The target was the quinol monooxygenase YgiN, from Micrococcales.

Target sequence: MTVVVTAIFHPVEGAKDRLIAAMQRGIEAVHDEAGCELYAIHDAEDGTVTMIEKWTTAADLEAHSVGNAVAVLNADIDGLLSRPVQVTLMTPIAIGGSAGAL

Starting nanobody, numbered sequentially along the chain: QVQLVESGGGLVQPGGSLRLSCAASGITSSIYYMGWYRQAPGKQRELVARSFNGLSTNYADSVKGRFTISRDNDKSTVYLQMNSLKPEDTAVYYCNIEEILTGRVVGTTSWGQGTQVTVSS

In silico complex, binder last:
């Protein structure tokens, strides 16, 4: 079962570019994990960095969640966030063709 | 700290059904394992069902197809639906929550006080 995730990162004042740079190593490591179909950050107009993820199965997301790559990511960004990451797990509601699902 | 209160146990005839509830408070992570274990007198506590956020679930072989773990939309209550109950299912049932933070399972595993299920004619 496909799982989609959003994660919203709130950089401390003036630290957005540093946060984005610090995320690079961990993000590239996550791309190598089984079932990682999307793991991508976005510069949001509200000043946050929003990650959108897609995982082939819930088991793939589970392995990621307790894996080394995300631990490295979290260590690299330590001290650069003003609040905890807001994580939301979602399952697709497919409507129409390929344009209706990630 | 996570706090758990189990309820819904009781006496039921073989073939009957019960739904156990676990009221949870103090969960801080969006990602956690939720589980049900059981312990009969003189036996070790054993896994019944364990779920990663309700998305990925592992059941003991002895309960597959008969028991279902779930949670409500508010994430404050974890359920165990038990159908086709057998005398062998007689035990005290415990729920637990194991939070995942920063890429690992963290914190103390929390247990409730348990709820008795007795399957007897």
């Amino acid at each position: 079962m496909t799982v989609v995730v959003t994660a919203i990162f709130h950089p401390v004042e003036g630290a957005k570019d540093r946060l984005i740079a610090a995320m690079q190593r961990g993000i590239e490591a996550v791309h190598d994990e089984a079932g990682c179909e999307l793991y991508a950050i976005h510069d949001a107009e509200d000043g946050t960095v929003t990650m959108i993820e897609k995982w082939t199965t819930a088991a793939d997301l589970e392995a990621h969640s307790v894996g080394n790559a995300v631990a490295v990511l979290n260590a690299d960004i330590d001290g650069l966030l003003s609040r905890p990451v807001q994580v939301t797990l979602m399952t697709p509601i497919a409507i129409g063709g390929s344009a209706g699902a990630l | 700290q996570v706090q758990l209160v189990e309820s819904g146990g009781g006496l039921v005839q073989p073939g009957g059904s019960l739904r156990l509830s676990c009221a949870a408070s103090g969960i801080t992570s969006s990602i956690y394992y939720m589980g049900w274990y059981r312990q009969a007198p003189g036996k070790q506590r054993e896994l019944v069902a364990r779920s990663f956020n309700g998305l990925s679930t592992n059941y003991a072989d002895s309960v597959k197809g008969r028991f279902t773990i779930s949670r409500d939309n508010d994430k404050s209550t974890v359920y165990l639906q038990m159908n086709s109950l057998k005398p062998e299912d007689t035990a005290v049932y415990y729920c637990n929550i194991e939070e995942i933070l920063t890429g690992r399972v963290v914190g103390t595993t929390s247990w409730g006080q348990g709820t008795q299920v007795t399957v007897s004619s």

Every structure and every change in binding here was a computed prediction, not a measurement.

## Design 1

We begin with Y33N + S56R, which gave a far looser predicted binder than our baseline, the starting nanobody. The binder's Tyr33 in CDR1 and Ser56 in CDR2 had both hydrogen-bonded to the target's Glu62. With both replaced, no reliable pose emerged, so that anchor may have mattered.

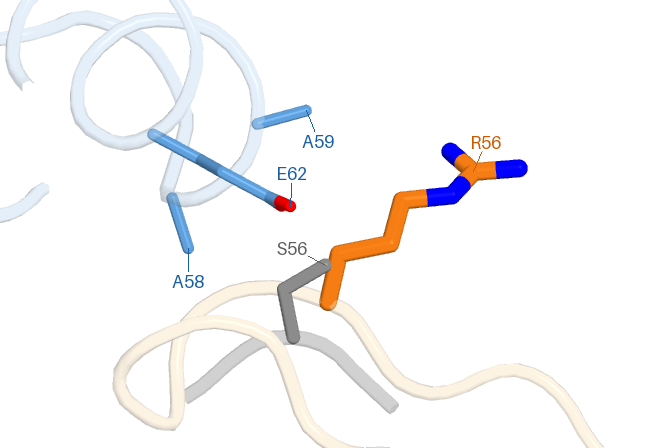
S56R (old side chain gray, new orange) is laid onto the earlier pose near the target's Ala58, Ala59 and Glu62 (blue). Throughout, dashed lines are the polar contacts of just the one model drawn; the text follows the consensus of the predictions, so the two can differ.

## Design 2

The binder with M34I + N53F + T102G + T108S underperformed the baseline in prediction. Phe53 lay against the target's Leu89, as asparagine had. In CDR3, Gly102 gave up threonine's packing on the target's Asn74, while the binder's Ile100 gained contact with Ser65. Positions 34 and 108 made no lasting contact, and no single culprit stood out.

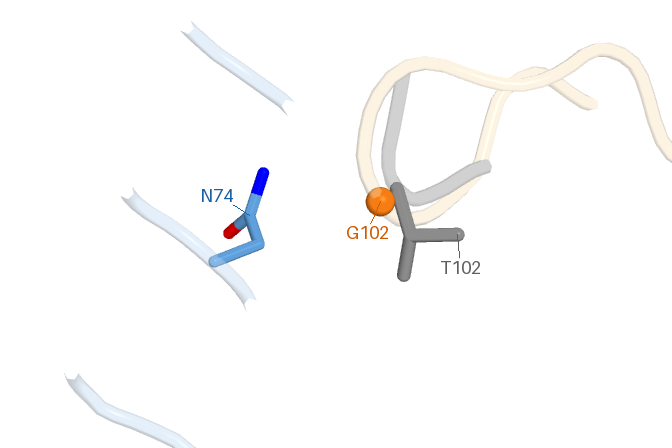
T102G is shown beside the target's Asn74.

## Design 3

With F52Y + G103S, the binder was predicted to bind less tightly. Tyr52 in CDR2 kept phenylalanine's packing on the target's Leu61, Glu62 and Ser65, even adding a hydrogen bond to Ser65. But Gly103 had skimmed the target from Ser65 to Asn74, and serine brushed only Asn74. Perhaps that spot had little room for a side chain.

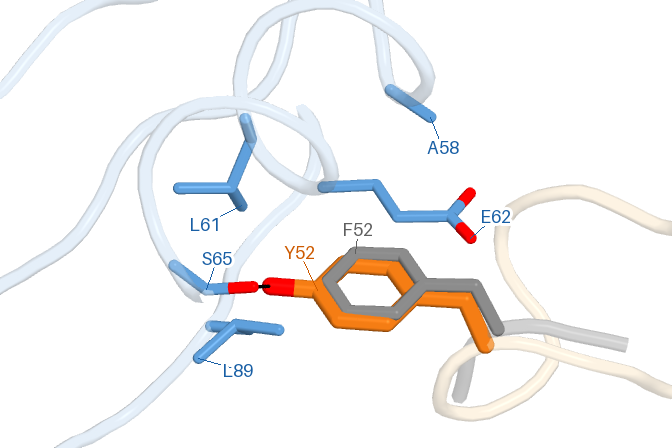
F52Y is shown with the target's Leu61, Glu62 and Ser65.

## Design 4

With T102G + T109N introduced, predicted affinity rose, and this became the baseline. Again Gly102 only grazed the target's Ala71 and Asn74, and the binder's Ile100 picked up Ser65. Position 109 had no stable contact before or after. Notice that T102G had now accompanied both a loss and a gain, a difference the contacts did not explain.

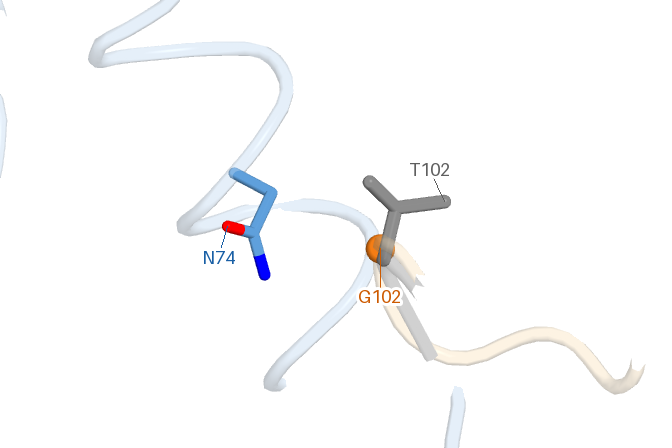
T102G is shown next to the target's Asn74.

## Design 5

Next came N53K + S56N, and the result was a far looser predicted binder than the baseline. Asn56 kept serine's contacts with the target's Ala58 and Glu62 and added Ala59. Lys53, however, lost asparagine's packing on the target's Leu89. A charged side chain may have suited that greasy neighbor poorly, though either mutation could have been responsible.

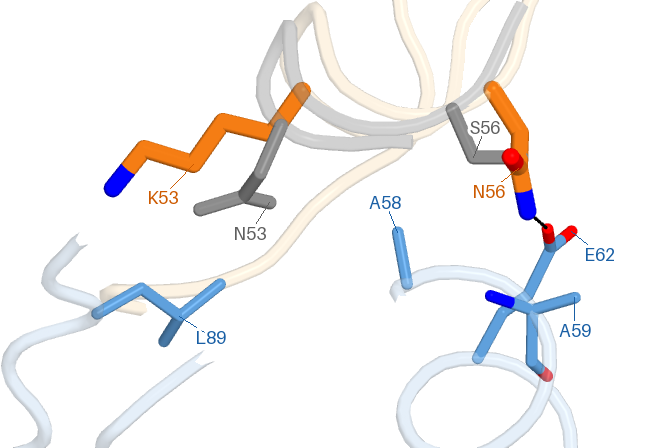
S56N and N53K are shown with the target's Ala58, Ala59, Glu62 and Leu89.

## Design 6

The binder with S30M + L55M was predicted to fall short of the baseline. Met55 in CDR2 preserved leucine's packing on the target's Val3 and Leu89. In CDR1, Ser30 had hydrogen-bonded to the backbone of the target's Val87, whereas methionine, with no hydroxyl, scarcely reached that residue. That was the visible loss, if not necessarily the cause.

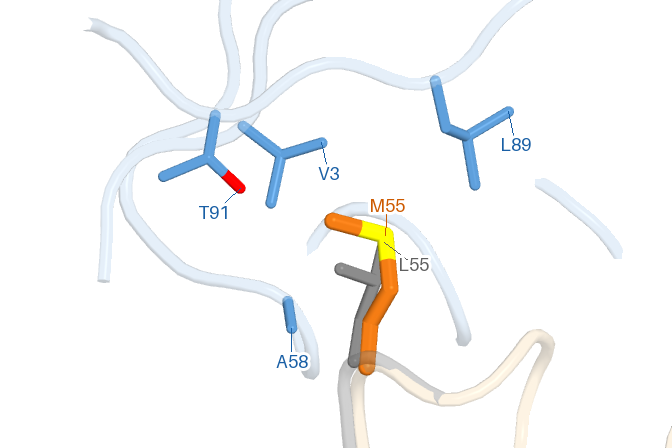
L55M is shown with the target's Val3 and Leu89.

## Design 7

With F52L + G102L + G103L + R104K, the modelled binder appeared to bind far less tightly and found no dependable pose. It had lost the Phe52 ring from the target's Leu61, Glu62 and Ser65. Positions 102 to 104 had touched the target only lightly, and leucines in place of the glycines may have crowded the loop.

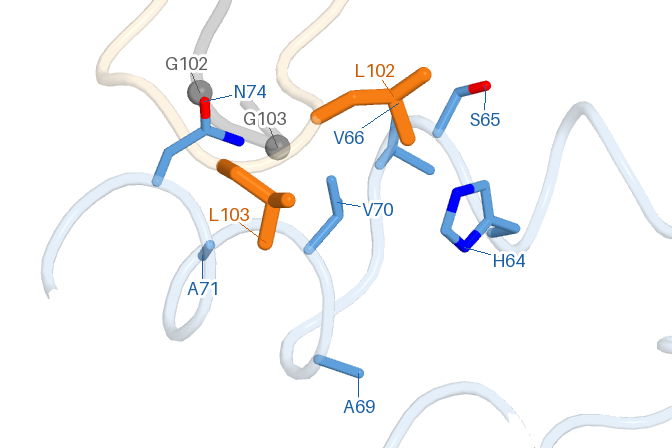
G103L and G102L are laid onto the earlier pose near the target's Ser65, Val66, Val70 and Asn74.

## Design 8

With S30T + F52A + L55Y + S56Y introduced, computed affinity fell steeply, and the pose was uncertain. All these positions had touched the target. Alanine could hardly fill the space left by Phe52, and bulky tyrosines replaced residues that had rested against the target's Val3, Leu89 and Ala58.

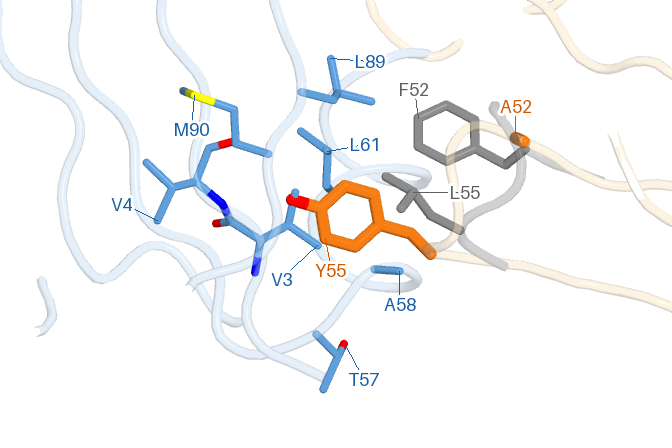
F52A and L55Y are laid onto the earlier pose near the target's Val3, Ala58, Leu61 and Leu89.

## Design 9

Here it was S56N + R104F under evaluation, and predicted binding was far looser. The binder adopted a different pose. Arg104 had just brushed the target's Ser65, but Phe104 settled among hydrophobic target residues including Phe9, Leu73, Val85 and Val87. Position 56 left Ala58 and Glu62 for Ala71 and Val72. The new packing apparently did not repay abandoning the old arrangement.

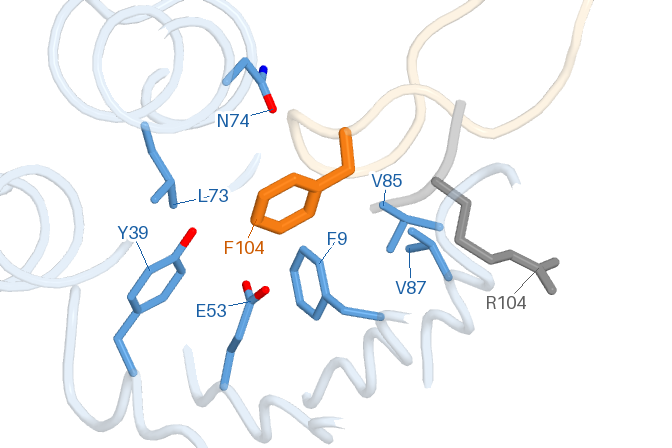
R104F is shown with the target's Phe9, Leu73, Val85 and Val87, with the old binder laid onto the new pose.

## Design 10

The binder with I31E + N53F + L55F + G107L trailed the baseline badly in prediction, with no trustworthy pose. Its Ile31, Asn53 and Leu55 had all leaned on the target's Leu89, while position 107 made no regular contact. A charge and two large rings may have been too much around that leucine.

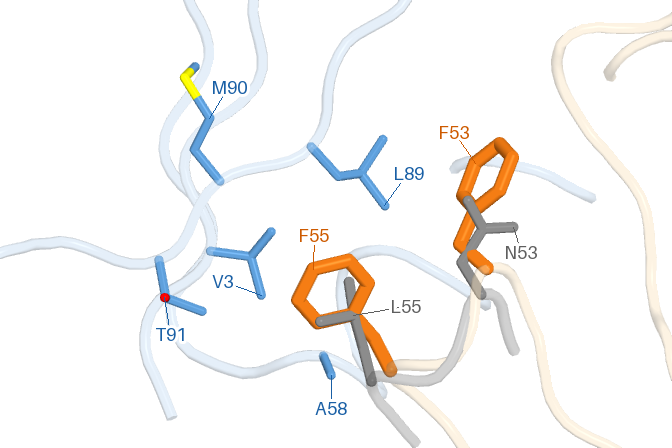
L55F and N53F are shown near the target's Val3 and Leu89.

## Design 11

With S30T + N53T, the binder was expected to bind less tightly. Thr30 retained serine's packing and hydrogen bond at the target's Val87. Thr53 made only glancing contact with the target's Leu89, suggesting that its short, branched side chain reached less well than asparagine.

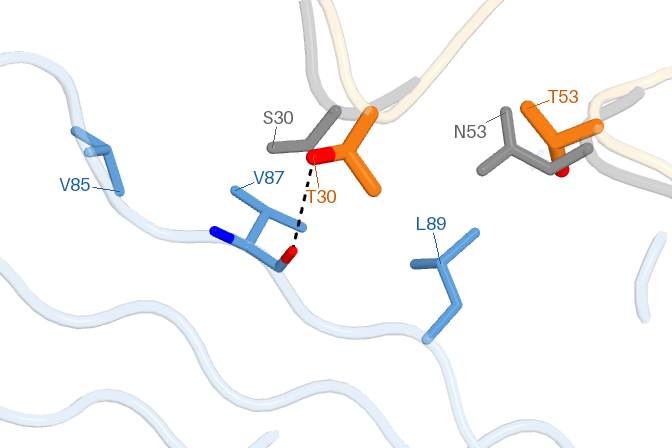
S30T and N53T are shown with the target's Val87 and Leu89.

## Design 12

With I31G + F52Q + S56R + G103S introduced, predicted affinity dropped sharply, and no convincing pose remained. The mutations removed the hydrophobic side chains that had met the target's Leu89 and Leu61, and altered the closely placed Gly103. Arginine might seem a natural partner for the target's Glu62, but neither design carrying it at position 56 docked reliably.

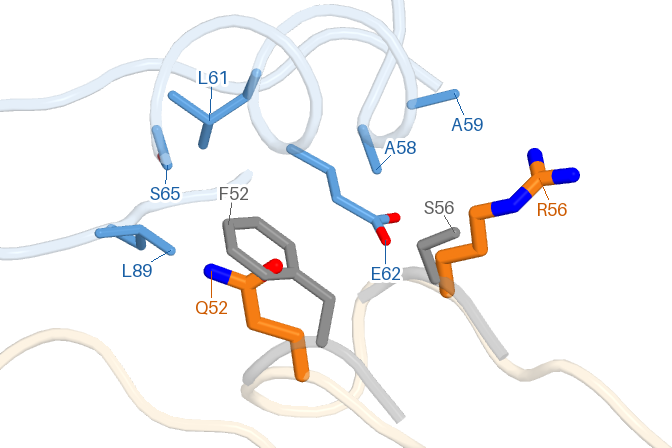
F52Q and S56R are laid onto the earlier pose near the target's Ala58, Leu61, Glu62 and Ser65.

## Design 13

Now consider S56T + G107P, which gave a tighter predicted binder and became the baseline. Thr56 kept the hydrogen bond to the target's Glu62, and its packing extended from Ala58 to Ala59, as would suit an added methyl group. Yet asparagine had made those same contacts in design 5. Pro107, like glycine, formed no lasting contact but may have stiffened CDR3, so credit stayed unassigned.

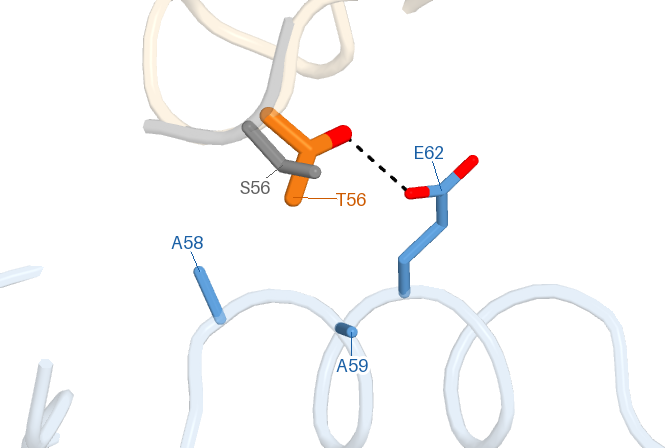
S56T is shown with the target's Ala58, Ala59 and Glu62.

## Design 14

The binder with F52L + V105I was predicted to lag far behind the baseline. Ile105 in CDR3 packed against the target's Val66, which valine had only skimmed. Leu52, though, kept the target's Glu62 while losing Leu61 and Ser65. Probably leucine could not span the surface that the ring had covered.

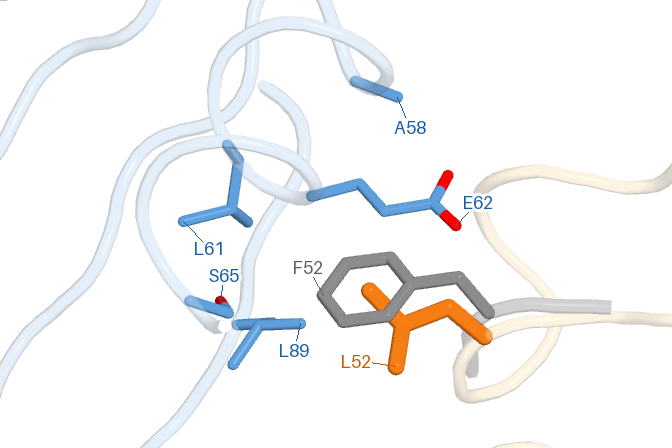
F52L is shown with the target's Leu61, Glu62 and Ser65.

## Design 15

With S30G + L101Y + G102M + V106I, the modelled binder appeared to bind more tightly, and it became the baseline. Leu101 had made no consistent contact, but Tyr101 packed on the target's Pro84 and Val85 and hydrogen-bonded to the Val85 backbone. Met102 reached the target's Val70, Leu73, Asn74 and Val85, a largely hydrophobic patch suited to a long, flexible side chain.

The binder's Gly103 also gained a backbone-to-backbone hydrogen bond with Ser65, while its Phe52 reached Leu89 and its Leu55 reached Ala58. Gly30 surrendered the hydrogen bond to the target's Val87, and position 106 stayed out of steady contact. The new CDR3 packing plausibly drove the gain, though no mutation was tested alone.

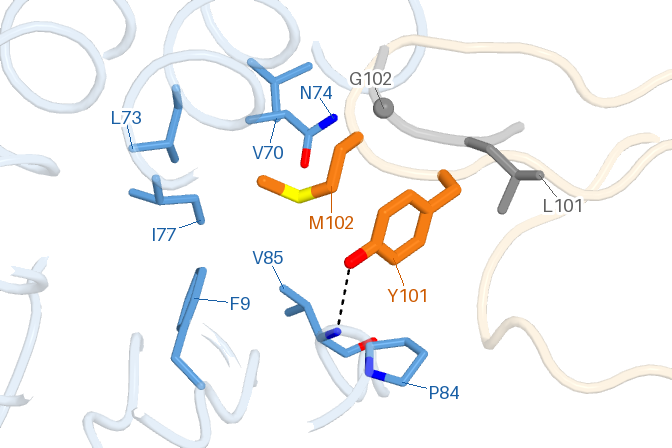
G102M and L101Y are shown with the target's Val70, Leu73, Asn74, Pro84 and Val85.

## Design 16

With G30S + Y33D + F52N + I100R introduced, computed affinity plunged, and the pose could not be trusted. Aspartate put a negative charge where Tyr33 had bonded to the target's Glu62, likely inviting repulsion. Polar side chains also replaced Phe52 and Ile100, which had covered the target's Leu61 and Val66. Restoring Ser30 did not rescue the design.

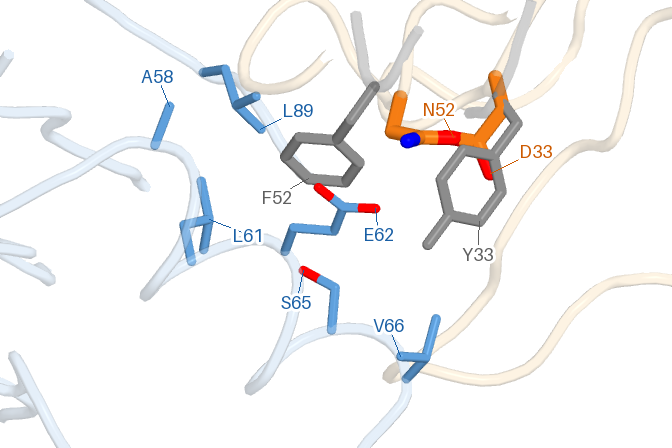
F52N and Y33D are laid onto the earlier pose near the target's Leu61, Glu62 and Ser65.

## Design 17

We turn to Y33L + I100V, which produced a far looser predicted binder. Leu33, lacking tyrosine's hydroxyl, lost the hydrogen bond and hardly met the target's Glu62. The shorter Val100 kept the target's Ser65 but lost Val66, and the binder's Met102 slipped off Val85. New contacts with the target's Val87 and Val3 evidently did not compensate.

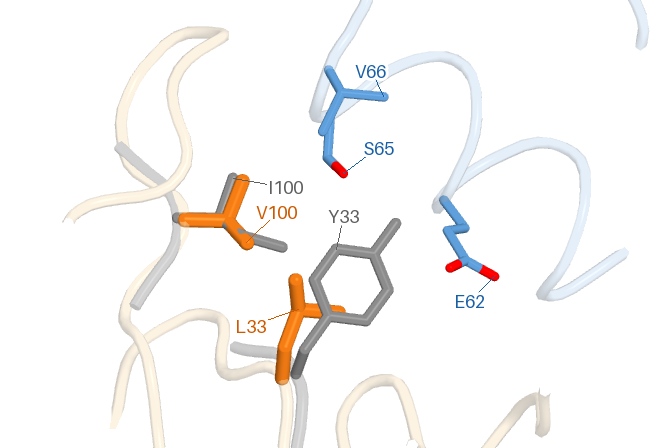
I100V and Y33L are shown with the target's Glu62, Ser65 and Val66.

## Design 18

The binder with F52L + G103T did far worse than the baseline in prediction, yielding no credible pose. The ring at position 52 was gone again, and a branched side chain may have disturbed the backbone hydrogen bond between Gly103 and the target's Ser65.

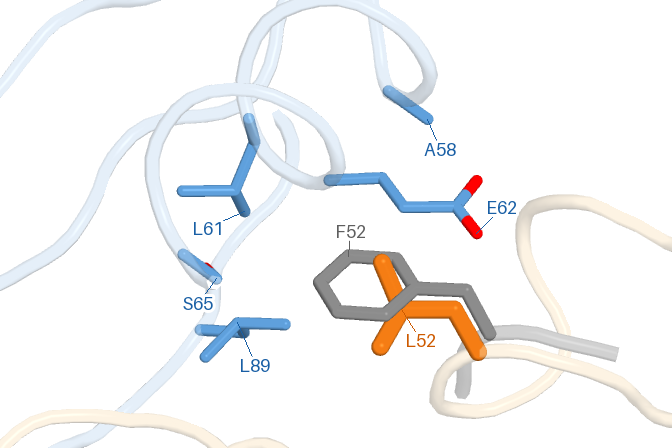
F52L is shown near the target's Leu61, Glu62, Ser65 and Leu89.

## Design 19

With I31Q + M102S, the binder was predicted to bind less tightly. Gln31 kept isoleucine's contact with the target's Leu89, adding Val87 and a hydrogen bond to Ser65. But Ser102 retained only the target's Asn74, losing Val70, Leu73 and Val85. The binder's Thr56, Ile100 and Tyr101 also shed contacts. Uncovering the hydrophobic patch probably outweighed the gains.

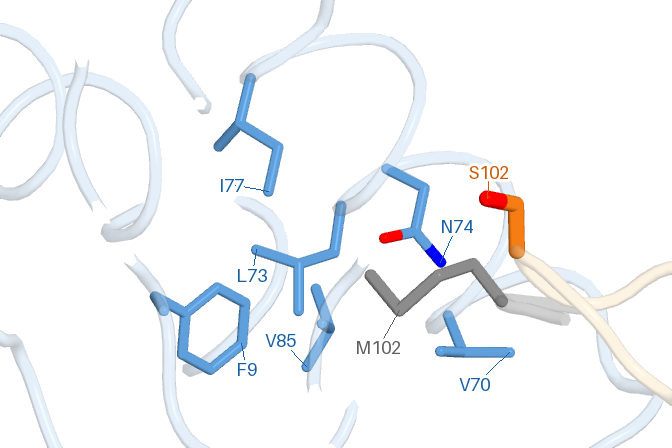
M102S is shown with the target's Val70, Leu73, Asn74 and Val85.

## What the predictions favored

The best was design 15, predicted to bind far better than the start, with a confidently modelled interface. Overall it carried S30G + S56T + L101Y + T102M + V106I + G107P + T109N.

Final sequence: QVQLVESGGGLVQPGGSLRLSCAASGITSGIYYMGWYRQAPGKQRELVARSFNGLTTNYADSVKGRFTISRDNDKSTVYLQMNSLKPEDTAVYYCNIEEIYMGRVIPTNSWGQGTQVTVSS

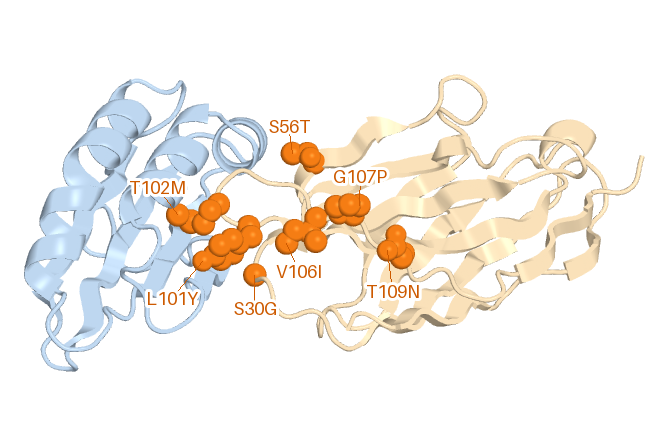
The final complex shows the target in pale blue, the binder in pale orange and the side chains that differ from the start as orange spheres.

So what did this target want? Along its helical stretch from Ala58 to Val66, the predictions favored the binder's Phe52 as a broad packing surface, Tyr33 and a small hydroxyl side chain at 56 to bond with Glu62, Ile100 to reach Val66, and Gly103 to approach Ser65. They favored Ile31 and Asn53 against the target's Leu89, and Leu55 against Ala58. In CDR3, they favored an aromatic Tyr101 on the target's Pro84 and Val85, and a long, hydrophobic Met102 across Val70 and Leu73.

Mutations always came in groups, so the cautions are inferences too. The predictions argued against replacing Phe52 or Tyr33, adding a side chain at 103, shortening 100 or the methionine at 102, going larger than threonine at 56, and placing charges beside the target's Leu89.